Side-chain changes in an antibody Fv against a bacterial multi-ubiquitin domain protein

An asparagine on a strand, offering hydrogen bonds to the antibody's backbone, is the most distinctive residue of this site. It belongs to a bacterial multi-ubiquitin domain-containing protein, of which the sequence here may be a single domain. Every structure and binding outcome below comes from computation, not measurement.

Target: MTSRDADKGFDIIVNGTNHSVPNDEVSFDQVVDIAYPSGGRGPLITYTVDFYNGAGRPPEGKLTKDQKAKIKDGTVFNVTRTDRS

Starting Fv: VH: DVQLQESGPSLVKPSQTLSLTCSVTGDSVADNHGSWIRKFPGNRLEYMGYVLTEEAKFYNPSLKSRISITRDTSKNQYYLDLNSVTTEDTATYYCANNLLKYWGQGTLVTVSA VL: DIVLTQSPATLSVTPGNSVSLSCRASQSVGSFLHWYQQKSHESPRLLIKAASRRMSGIPSRFSGSGSGTDFTLSINSVETEDFGMYFCQQGYTVPYTFGGGTKLEIK

A model of the two together, with the target as the first chain:
């Protein structure tokens, strides 16, 4: 494997930690899995995803389950997991 | 070309609030992280924190009770307020954006009675 | 906080020779390690992002390598304009932290 390909990935911040992703968009589920890799899914589990400094317009907002966010280096996601079980 | 420039007082007395402004040209503060970094005598750099929006900020825990970082998108500026300063806060203060790609020239702030 | 240890503290070199600067992290930062140059009376300048991504406008004699905890900045055929301080910075997790620096000086 060669050195990291500088022009192919995007560096995003999820809950204060950087992650590299290959595409200029991320989905709700991708971000949730980055933030909570063992967090699971279920009727009593809610994820809230806020984003900032995105590449789209508006550059900030909430990411809902059926949406993707356009990203750039430095796009921030804050993911909250709520378990009501 | 993106340019950042710090402005504010060069001398602050202990217990006062240090307030600095970062003026940005060539890019929008609405589309970037606004960061503050300081360099102490002896070449030690400390990341102080960032602002994205009023709801999305990070402050270094070492400064959390004393620091406020804000922005004004209409003036295209970032701000640093550091309250209750001591002589240990003497440093060169830098603003930066785009995850520390672009830096201001730096401004030396001396805290002295 | 993640501690970055740079070595050596000072590196004396004759122009035309090549050098390597070391940065070691107290825990893995993946590839999120950045290199800056700071000359006297100037602000830091980002040279290398993400361990090995050279920034636009940075001469090809600068290169970076490493991942995890051990990182190297290499300067092939040092030029007189290269003398100054070099800092590494981890951008993996907040608070971001900097190394103590390596001073590159003329021999």
């Amino acid at each position: 494997m060669t050195s990291r390909d500088a022009d192919k990935g995007f560096d995003i911040i999820v809950n204060g930690t950087n992650h590299s992703v290959p595409n200029d968009e991320v989905s709700f589920d991708q971000v949730v899995d980055i933030a909570y890799p063992s967090g699971g899914r279920g009727p009593l589990i809610t994820y809230t995803v806020d984003f900032y400094n995105g590449a789209g317009r508006p550059p900030e907002g909430k990411l809902t389950k059926d949406q993707k966010a356009k990203i750039k280096d430095g796009t921030v996601f804050n993911v909250t997991r709520t378990d009501r079980s | 070309d993106v340019q950042l420039q710090e402005s504010g007082p060069s001398l602050v007395k202990p217990s006062q609030t240090l307030s600095l402004t970062c003026s940005v040209t060539g890019d929008s503060v609405a589309d970037n992280h606004g960061s503050w970094i300081r360099k102490f005598p002896g070449n030690r750099l400390e990341y102080m924190g960032y602002v994205l929006t009023e709801e999305a900020k990070f402050y270094n825990p070492s400064l959390k009770s004393r620091i406020s970082i804000t922005r004004d998108t209409s003036k295209n500026q970032y701000y640093l307020d550091l309250n209750s300063v001591t002589t240990e806060d003497t440093a060169t203060y830098y603003c930066a954006n785009n995850l520390l790609k672009y830096w201001g020239q730096g401004t030396l702030v001396t805290v002295s009675a | 906080d993640i501690v970055l240890t740079q070595s050596p503290a000072t590196l004396s070199v004759t122009p035309g020779n090549s050098v390597s600067l070391s940065c070691r992290a107290s825990q893995s930062v993946g590839s999120f390690l950045h290199w800056y140059q700071q000359k006297s009376h100037e602000s830091p300048r980002l040279l290398i992002k993400a361990a090995s991504r050279r920034m636009s406008g940075i001469p090809s004699r600068f290169s970076g390598s490493g991942s995890g905890t051990d990182f190297t900045l290499s300067i092939n055929s040092v030029e007189t304009e290269d003398f100054g301080m070099y800092f590494c910075q981890q951008g993996y997790t907040v608070p971001y932290t900097f190394g103590g620096g390596t001073k590159l000086e003329i021999k």

Numbering is sequential along each chain. Antibody residues are labelled heavy or light, and all others are the target's.

At the start, light CDR3 hydrogen-bonds along Gly16, Thr17 and Asn18, with light Phe32 alongside. Light Lys49 and light Arg53 pair with Asp73 and Asp11. Heavy CDR1 reaches Lys72 and Gly74, and heavy CDR2 rests against Tyr52, Asn53 and Val76. This design is the initial running best.

Mutant 1. What is modeled here is light phenylalanine 32 to alanine, glycine 91 to tyrosine and tyrosine 96 to tryptophan, and the set appears to impair binding. In the running best, light Phe32 in CDR1 covers Asp11, Asn18, His19 and Ser20. In CDR3, light Gly91 bonds to Asn18 through its backbone and light Tyr96 grazes Ile13 and Asn18. The mutant has no reliable placement. Removing one ring while adding bulk nearby may spoil the fit around Asn18, but the effects cannot be separated.

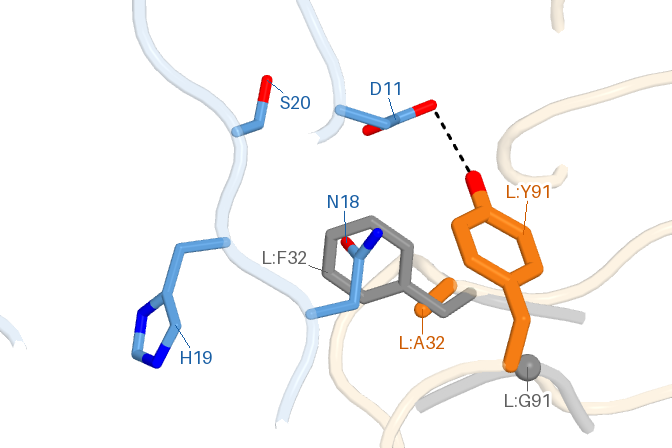
Light phenylalanine 32 to alanine and glycine 91 to tyrosine, with old side chains gray, new ones orange, and the target's Asp11, Asn18, His19 and Ser20 blue. These views use one predicted model apiece and draw its polar contacts as dashes; the text goes by what most predictions agree on, which may be fewer bonds.

Mutant 2. With heavy aspartate 31 to asparagine, glutamate 55 to alanine and alanine 56 to proline, predicted association seems to improve. Heavy 31 in CDR1 trades a backbone hydrogen bond to Lys72 for contact with Asn53. In CDR2, heavy 55 still only brushes Tyr52, and heavy Pro56 leans on that ring as alanine did. Proline suits an aromatic surface and may stiffen the loop, while shedding two carboxylates may ease the approach to a site bearing Glu60 and Asp73. All three changes carry forward.

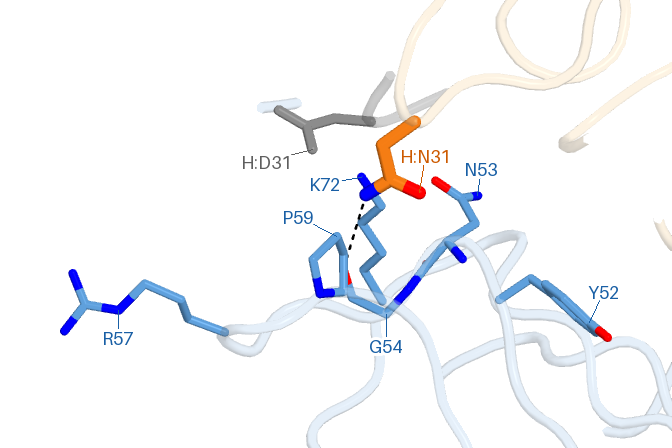
Heavy aspartate 31 to asparagine, among Tyr52, Asn53, Gly54, Arg57, Pro59 and Lys72.

Mutant 3. Our model suggests that heavy asparagine 31 to serine and asparagine 32 to arginine, with light phenylalanine 32 to asparagine and arginine 53 to tyrosine, greatly hinder recognition. Heavy Asn31 had touched Asn53, heavy Asn32 had no steady partner, and light Arg53 in CDR2 sat near the like-charged Arg4. Any relief of that repulsion is hidden, because the complex no longer settles. Replacing the light Phe32 ring over Asp11, Asn18 and His19 with a small amide is one plausible cause.

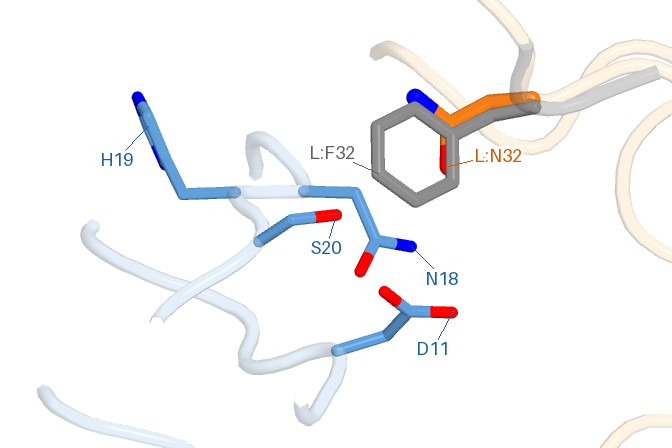
Light phenylalanine 32 to asparagine, overlaid on the earlier pose beside Asp11, Asn18, His19 and Ser20.

Mutant 4. The binder with heavy threonine 53 to alanine, light glycine 91 to phenylalanine and light tyrosine 92 to glutamine is a weaker predicted hit than the running best. Both light positions keep their backbone bonds to Asn18, but glutamine loses the contact that the tyrosine ring made with Thr17. Heavy Ala53 still meets Tyr52, while heavy Pro56 slips off it. The hydrogen bonds alone seem insufficient without the surrounding packing.

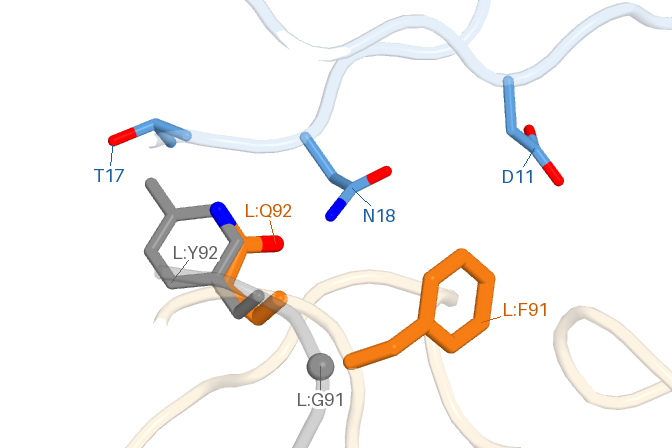
Light tyrosine 92 to glutamine and glycine 91 to phenylalanine, near Asp11, Thr17 and Asn18.

Mutant 5. Relative to the running best, heavy alanine 55 to glycine with light threonine 93 to isoleucine and valine 94 to isoleucine seems to leave predicted complex formation about the same. Light Ile93, lacking a hydroxyl, gives up the bonds to Gly16 and Thr17 and only skims them. Light Ile94 keeps the backbone bond and packing at Gly16, and heavy Gly55 stays at the edge of Tyr52. Heavy His33 gains packing at Gly74 as heavy Thr53 leaves Tyr52. The threonine's bonds look dispensable, although the changes are not kept.

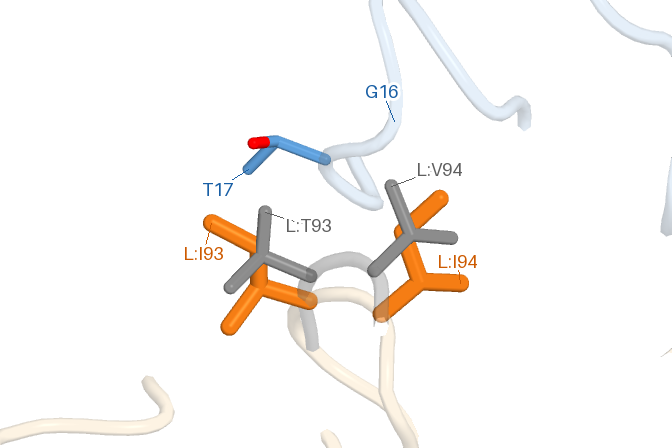
Light threonine 93 to isoleucine and valine 94 to isoleucine, beside Gly16 and Thr17.

Mutant 6. Modeled next are heavy leucine 99 to phenylalanine, light phenylalanine 32 to leucine and light tyrosine 92 to threonine, which appear to impair binding severely. No dependable complex emerges. The light chain loses both the ring over Asp11, Asn18 and His19 and the ring against Thr17. Heavy 99 in CDR3, previously just reaching Ile13 and Gly74, grows larger. Any of these could contribute.

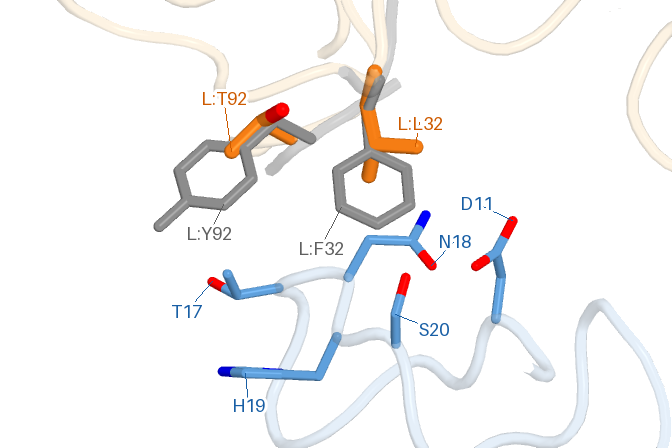
Light phenylalanine 32 to leucine and tyrosine 92 to threonine, overlaid on the earlier pose with Asp11, Thr17, Asn18, His19 and Ser20.

Mutant 7. With light phenylalanine 32 to leucine alone, predicted association seems to deteriorate sharply. This change suffices to leave the Fv without a convincing position. Leucine is hydrophobic too, so the patch at Asp11, Asn18 and His19 probably wants a broad, flat ring that can lie across amide and imidazole groups. That reading also fits the alanine and asparagine mutants at this position.

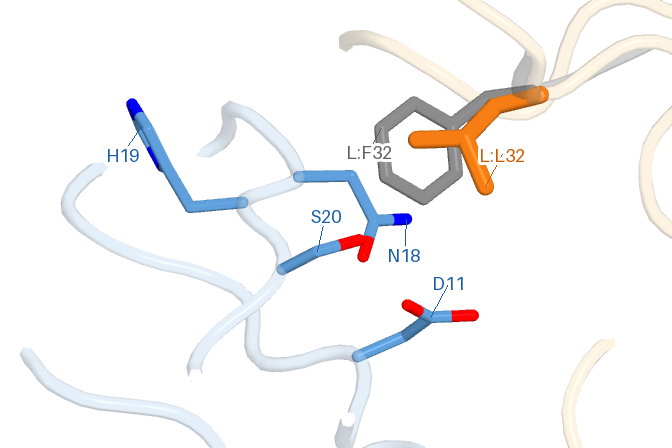
Light phenylalanine 32 to leucine, overlaid on the earlier pose next to Asp11, Asn18, His19 and Ser20.

Mutant 8. Our model suggests that heavy leucine 99 to asparagine hinders recognition. Leucine lightly touches Ile13 and Gly74, whereas asparagine lightly touches Asp73 and Gly74. New hydrogen bonds appear from light Arg53 to the Asp7 backbone and from light Tyr96 to Asn18, yet they do not compensate. An amide here may give up water without finding a good partner, a cost leucine avoids.

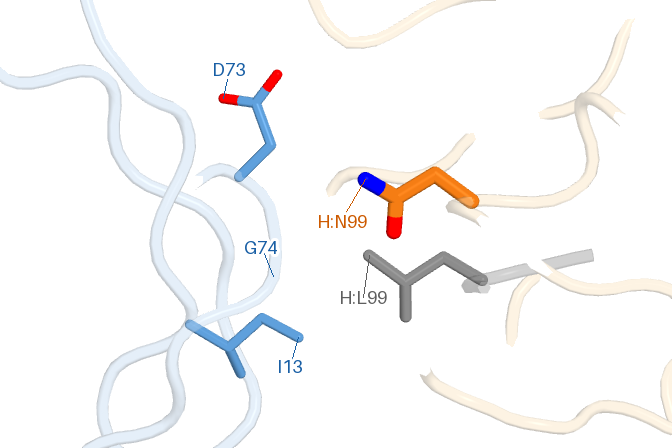
Heavy leucine 99 to asparagine, facing Ile13, Asp73 and Gly74.

Mutant 9. The binder with heavy leucine 52 to threonine, leucine 99 to tyrosine and lysine 101 to glycine is a far weaker predicted hit. Heavy Leu52 had spanned Tyr52, Asn53 and Val76, heavy Leu99 had bordered Ile13 and Gly74, and heavy Lys101 had no lasting contact. The mutant's placement is uncertain. Threonine may cover too little, tyrosine may crowd the Gly74 loop, or glycine may loosen CDR3.

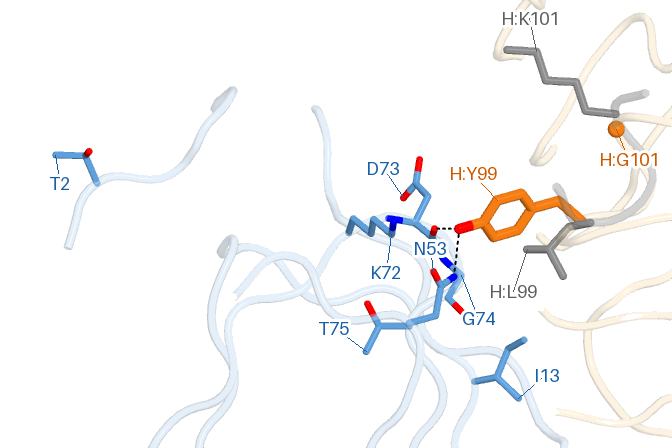
Heavy leucine 99 to tyrosine and lysine 101 to glycine, with Thr2, Ile13, Asn53, Lys72, Asp73, Gly74 and Thr75.

Mutant 10. Relative to the running best, heavy asparagine 31 to leucine, heavy threonine 53 to isoleucine and light valine 94 to serine seem to disfavor complex formation in the model. The original residues meet Asn53, Tyr52 and Gly16, respectively, and their replacements yield no trustworthy arrangement. Leucine may suit the polar surroundings of Asn53 poorly, and serine offers Gly16 less surface, but neither is tested alone.

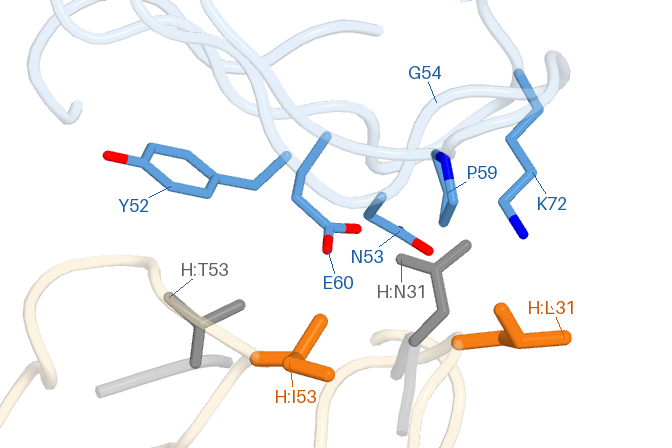
Heavy asparagine 31 to leucine and threonine 53 to isoleucine, near Tyr52, Asn53, Gly54, Pro59, Glu60 and Lys72.

Mutant 11. What is modeled in this case is heavy histidine 33 to phenylalanine, and it appears to enhance binding. The histidine in CDR1 hydrogen-bonds to the Gly74 backbone, whereas phenylalanine nestles against Ile13, Gly74 and Val76. The gain comes despite losing that bond and the contact of heavy Thr53 with Tyr52. Covering this nonpolar patch is evidently worth more than the polar link. Heavy Phe33 joins the running best.

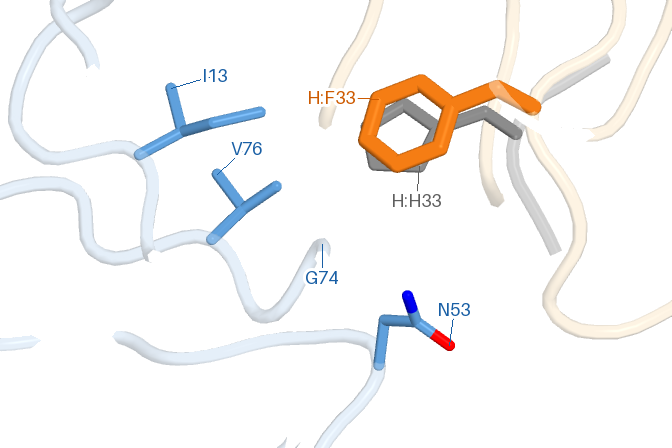
Heavy histidine 33 to phenylalanine, with Ile13, Asn53, Gly74 and Val76.

Mutant 12. With heavy asparagine 32 to aspartate, glutamate 54 to proline and alanine 55 to glycine, plus light threonine 93 to isoleucine, predicted association seems to improve. Heavy 32 remains without a steady partner. Heavy Pro54 meets Glu60, which the glutamate did not engage and may have repelled. Heavy Gly55 eases off Tyr52, light Ile93 again forfeits the bonds to Gly16 and Thr17, and the framework residue light Lys49 regains its salt bridge with Asp73. Since the glycine and isoleucine were part of a neutral mutant earlier, the proline is a likely, though unproven, contributor. All four changes are kept.

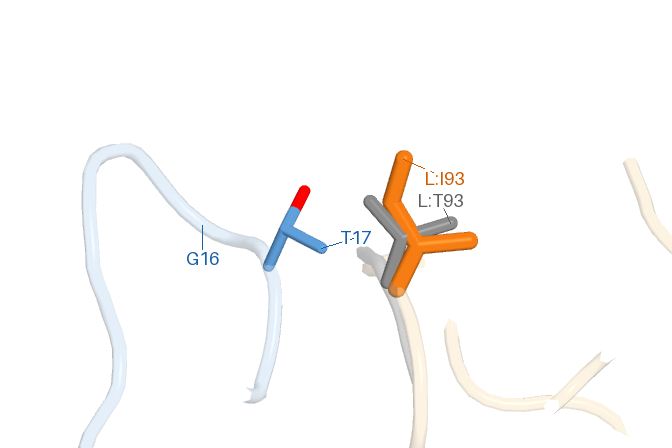
Light threonine 93 to isoleucine, beside Gly16 and Thr17.

Mutant 13. Our model suggests that heavy asparagine 31 to aspartate, heavy proline 54 to glutamate and light phenylalanine 32 to leucine strongly hinder recognition. Acids return where heavy Asn31 skirted Asn53 and Lys72 and where heavy Pro54 met Glu60, and no credible complex forms. Losing the ring over Asp11 and Asn18 through Ser20 was enough for that before, so little can be inferred about the acids.

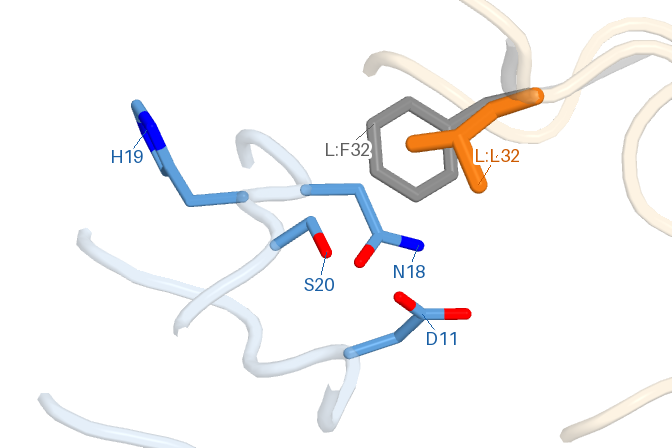
Light phenylalanine 32 to leucine, overlaid on the earlier pose against Asp11, Asn18, His19 and Ser20.

Mutant 14. The binder with light glycine 30 to serine, methionine 55 to leucine and glycine 91 to valine is a stronger predicted hit than the running best. Light 30 and light 55 make no steady contact before or after, and light Val91 preserves the backbone bond to Asn18. Heavy Leu99 now sits firmly against Asp73 and Gly74. Replacing glycines may steady the loops, and valine may fit where the aromatics tried earlier were too bulky, but the contacts do not establish the cause. All three changes carry forward.

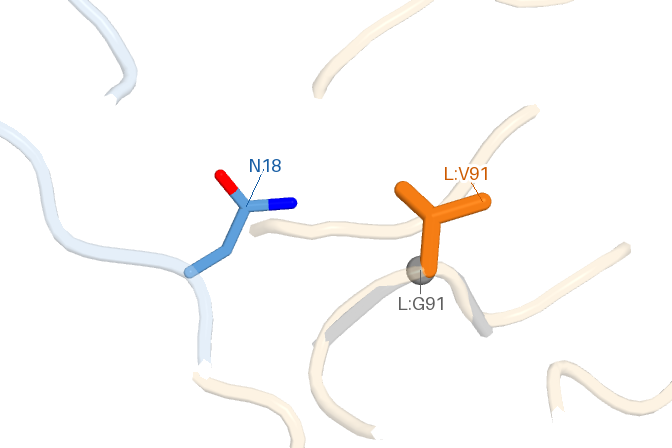
Light glycine 91 to valine, next to Asn18.

Mutant 15. Relative to the running best, heavy asparagine 31 to leucine, leucine 52 to histidine and leucine 99 to tyrosine seem to strongly disfavor complex formation in the model. Heavy Asn31 had lain at the rim near Asn53, Pro59, Glu60 and Lys72. Heavy Leu52 had fitted against Asn53 and Val76, and heavy Leu99 against Asp73 and Gly74. The Fv now finds no well-defined position. Histidine may be too polar for Val76 and tyrosine too large for the Gly74 loop, though aromatics at heavy 99 never appear in isolation.

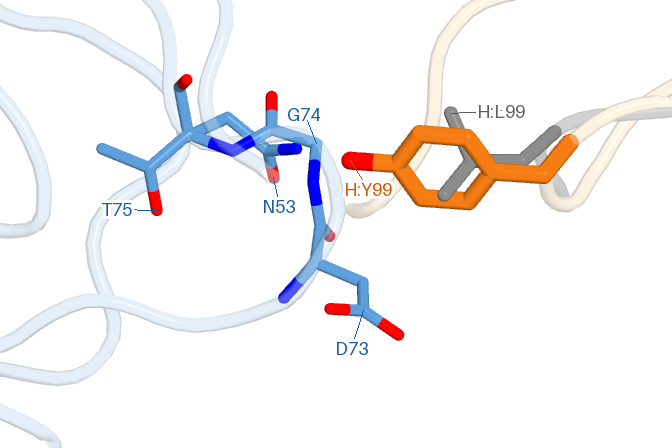
Heavy leucine 99 to tyrosine, overlaid on the earlier pose with Asn53, Asp73, Gly74 and Thr75.

The best design overall is mutant 14, which also carries the changes of mutants 2, 11 and 12. It is predicted to bind far better than the starting Fv, with a confidently modeled interface.

Final Fv: VH: DVQLQESGPSLVKPSQTLSLTCSVTGDSVANDFGSWIRKFPGNRLEYMGYVLTPGPKFYNPSLKSRISITRDTSKNQYYLDLNSVTTEDTATYYCANNLLKYWGQGTLVTVSA VL: DIVLTQSPATLSVTPGNSVSLSCRASQSVSSFLHWYQQKSHESPRLLIKAASRRLSGIPSRFSGSGSGTDFTLSINSVETEDFGMYFCQQVYIVPYTFGGGTKLEIK

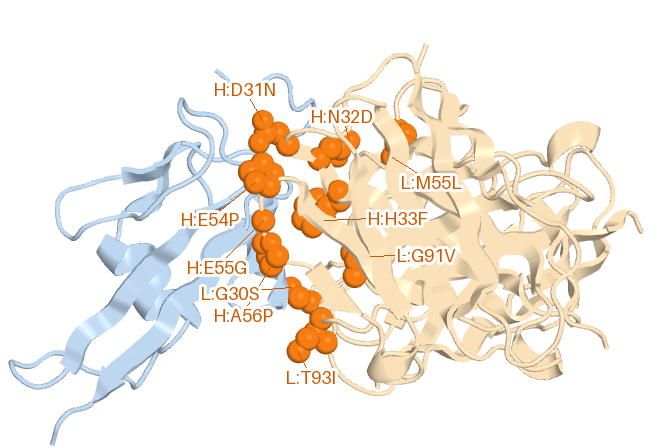
The whole final complex, with the target pale blue, the binder pale orange, and side chains that differ from the start as orange spheres.

The predictions favor a flat aromatic ring at light 32, across Asp11, Asn18, His19 and Ser20, and a phenylalanine at heavy 33, over Gly74 and Val76. Leucine at heavy 99 is preferred to a polar amide beside Asp73 and Gly74. These preferences rest on single changes and are the best supported.

With less certainty, the predictions favor leucine at heavy 52 against Asn53 and Val76, and prolines at heavy 54 and heavy 56 against Glu60 and Tyr52. Light Val91 and light Tyr92 hold Asn18 through their backbones, with the tyrosine also covering Thr17. Positive charges at light 49 and light 53 pair with Asp73 and Asp11, although the latter also lies near Arg4.

The chief thing to avoid is a smaller, nonaromatic residue at light 32. Aromatics at light 91 or heavy 99, and polar replacements for heavy Leu52, occur only in combinations predicted to bind worse and deserve caution. The side-chain hydrogen bonds at heavy 33 and light 93 appear expendable, as the modeled interface relies more on well-fitted rings and compact nonpolar groups around the backbone bonds to Asn18.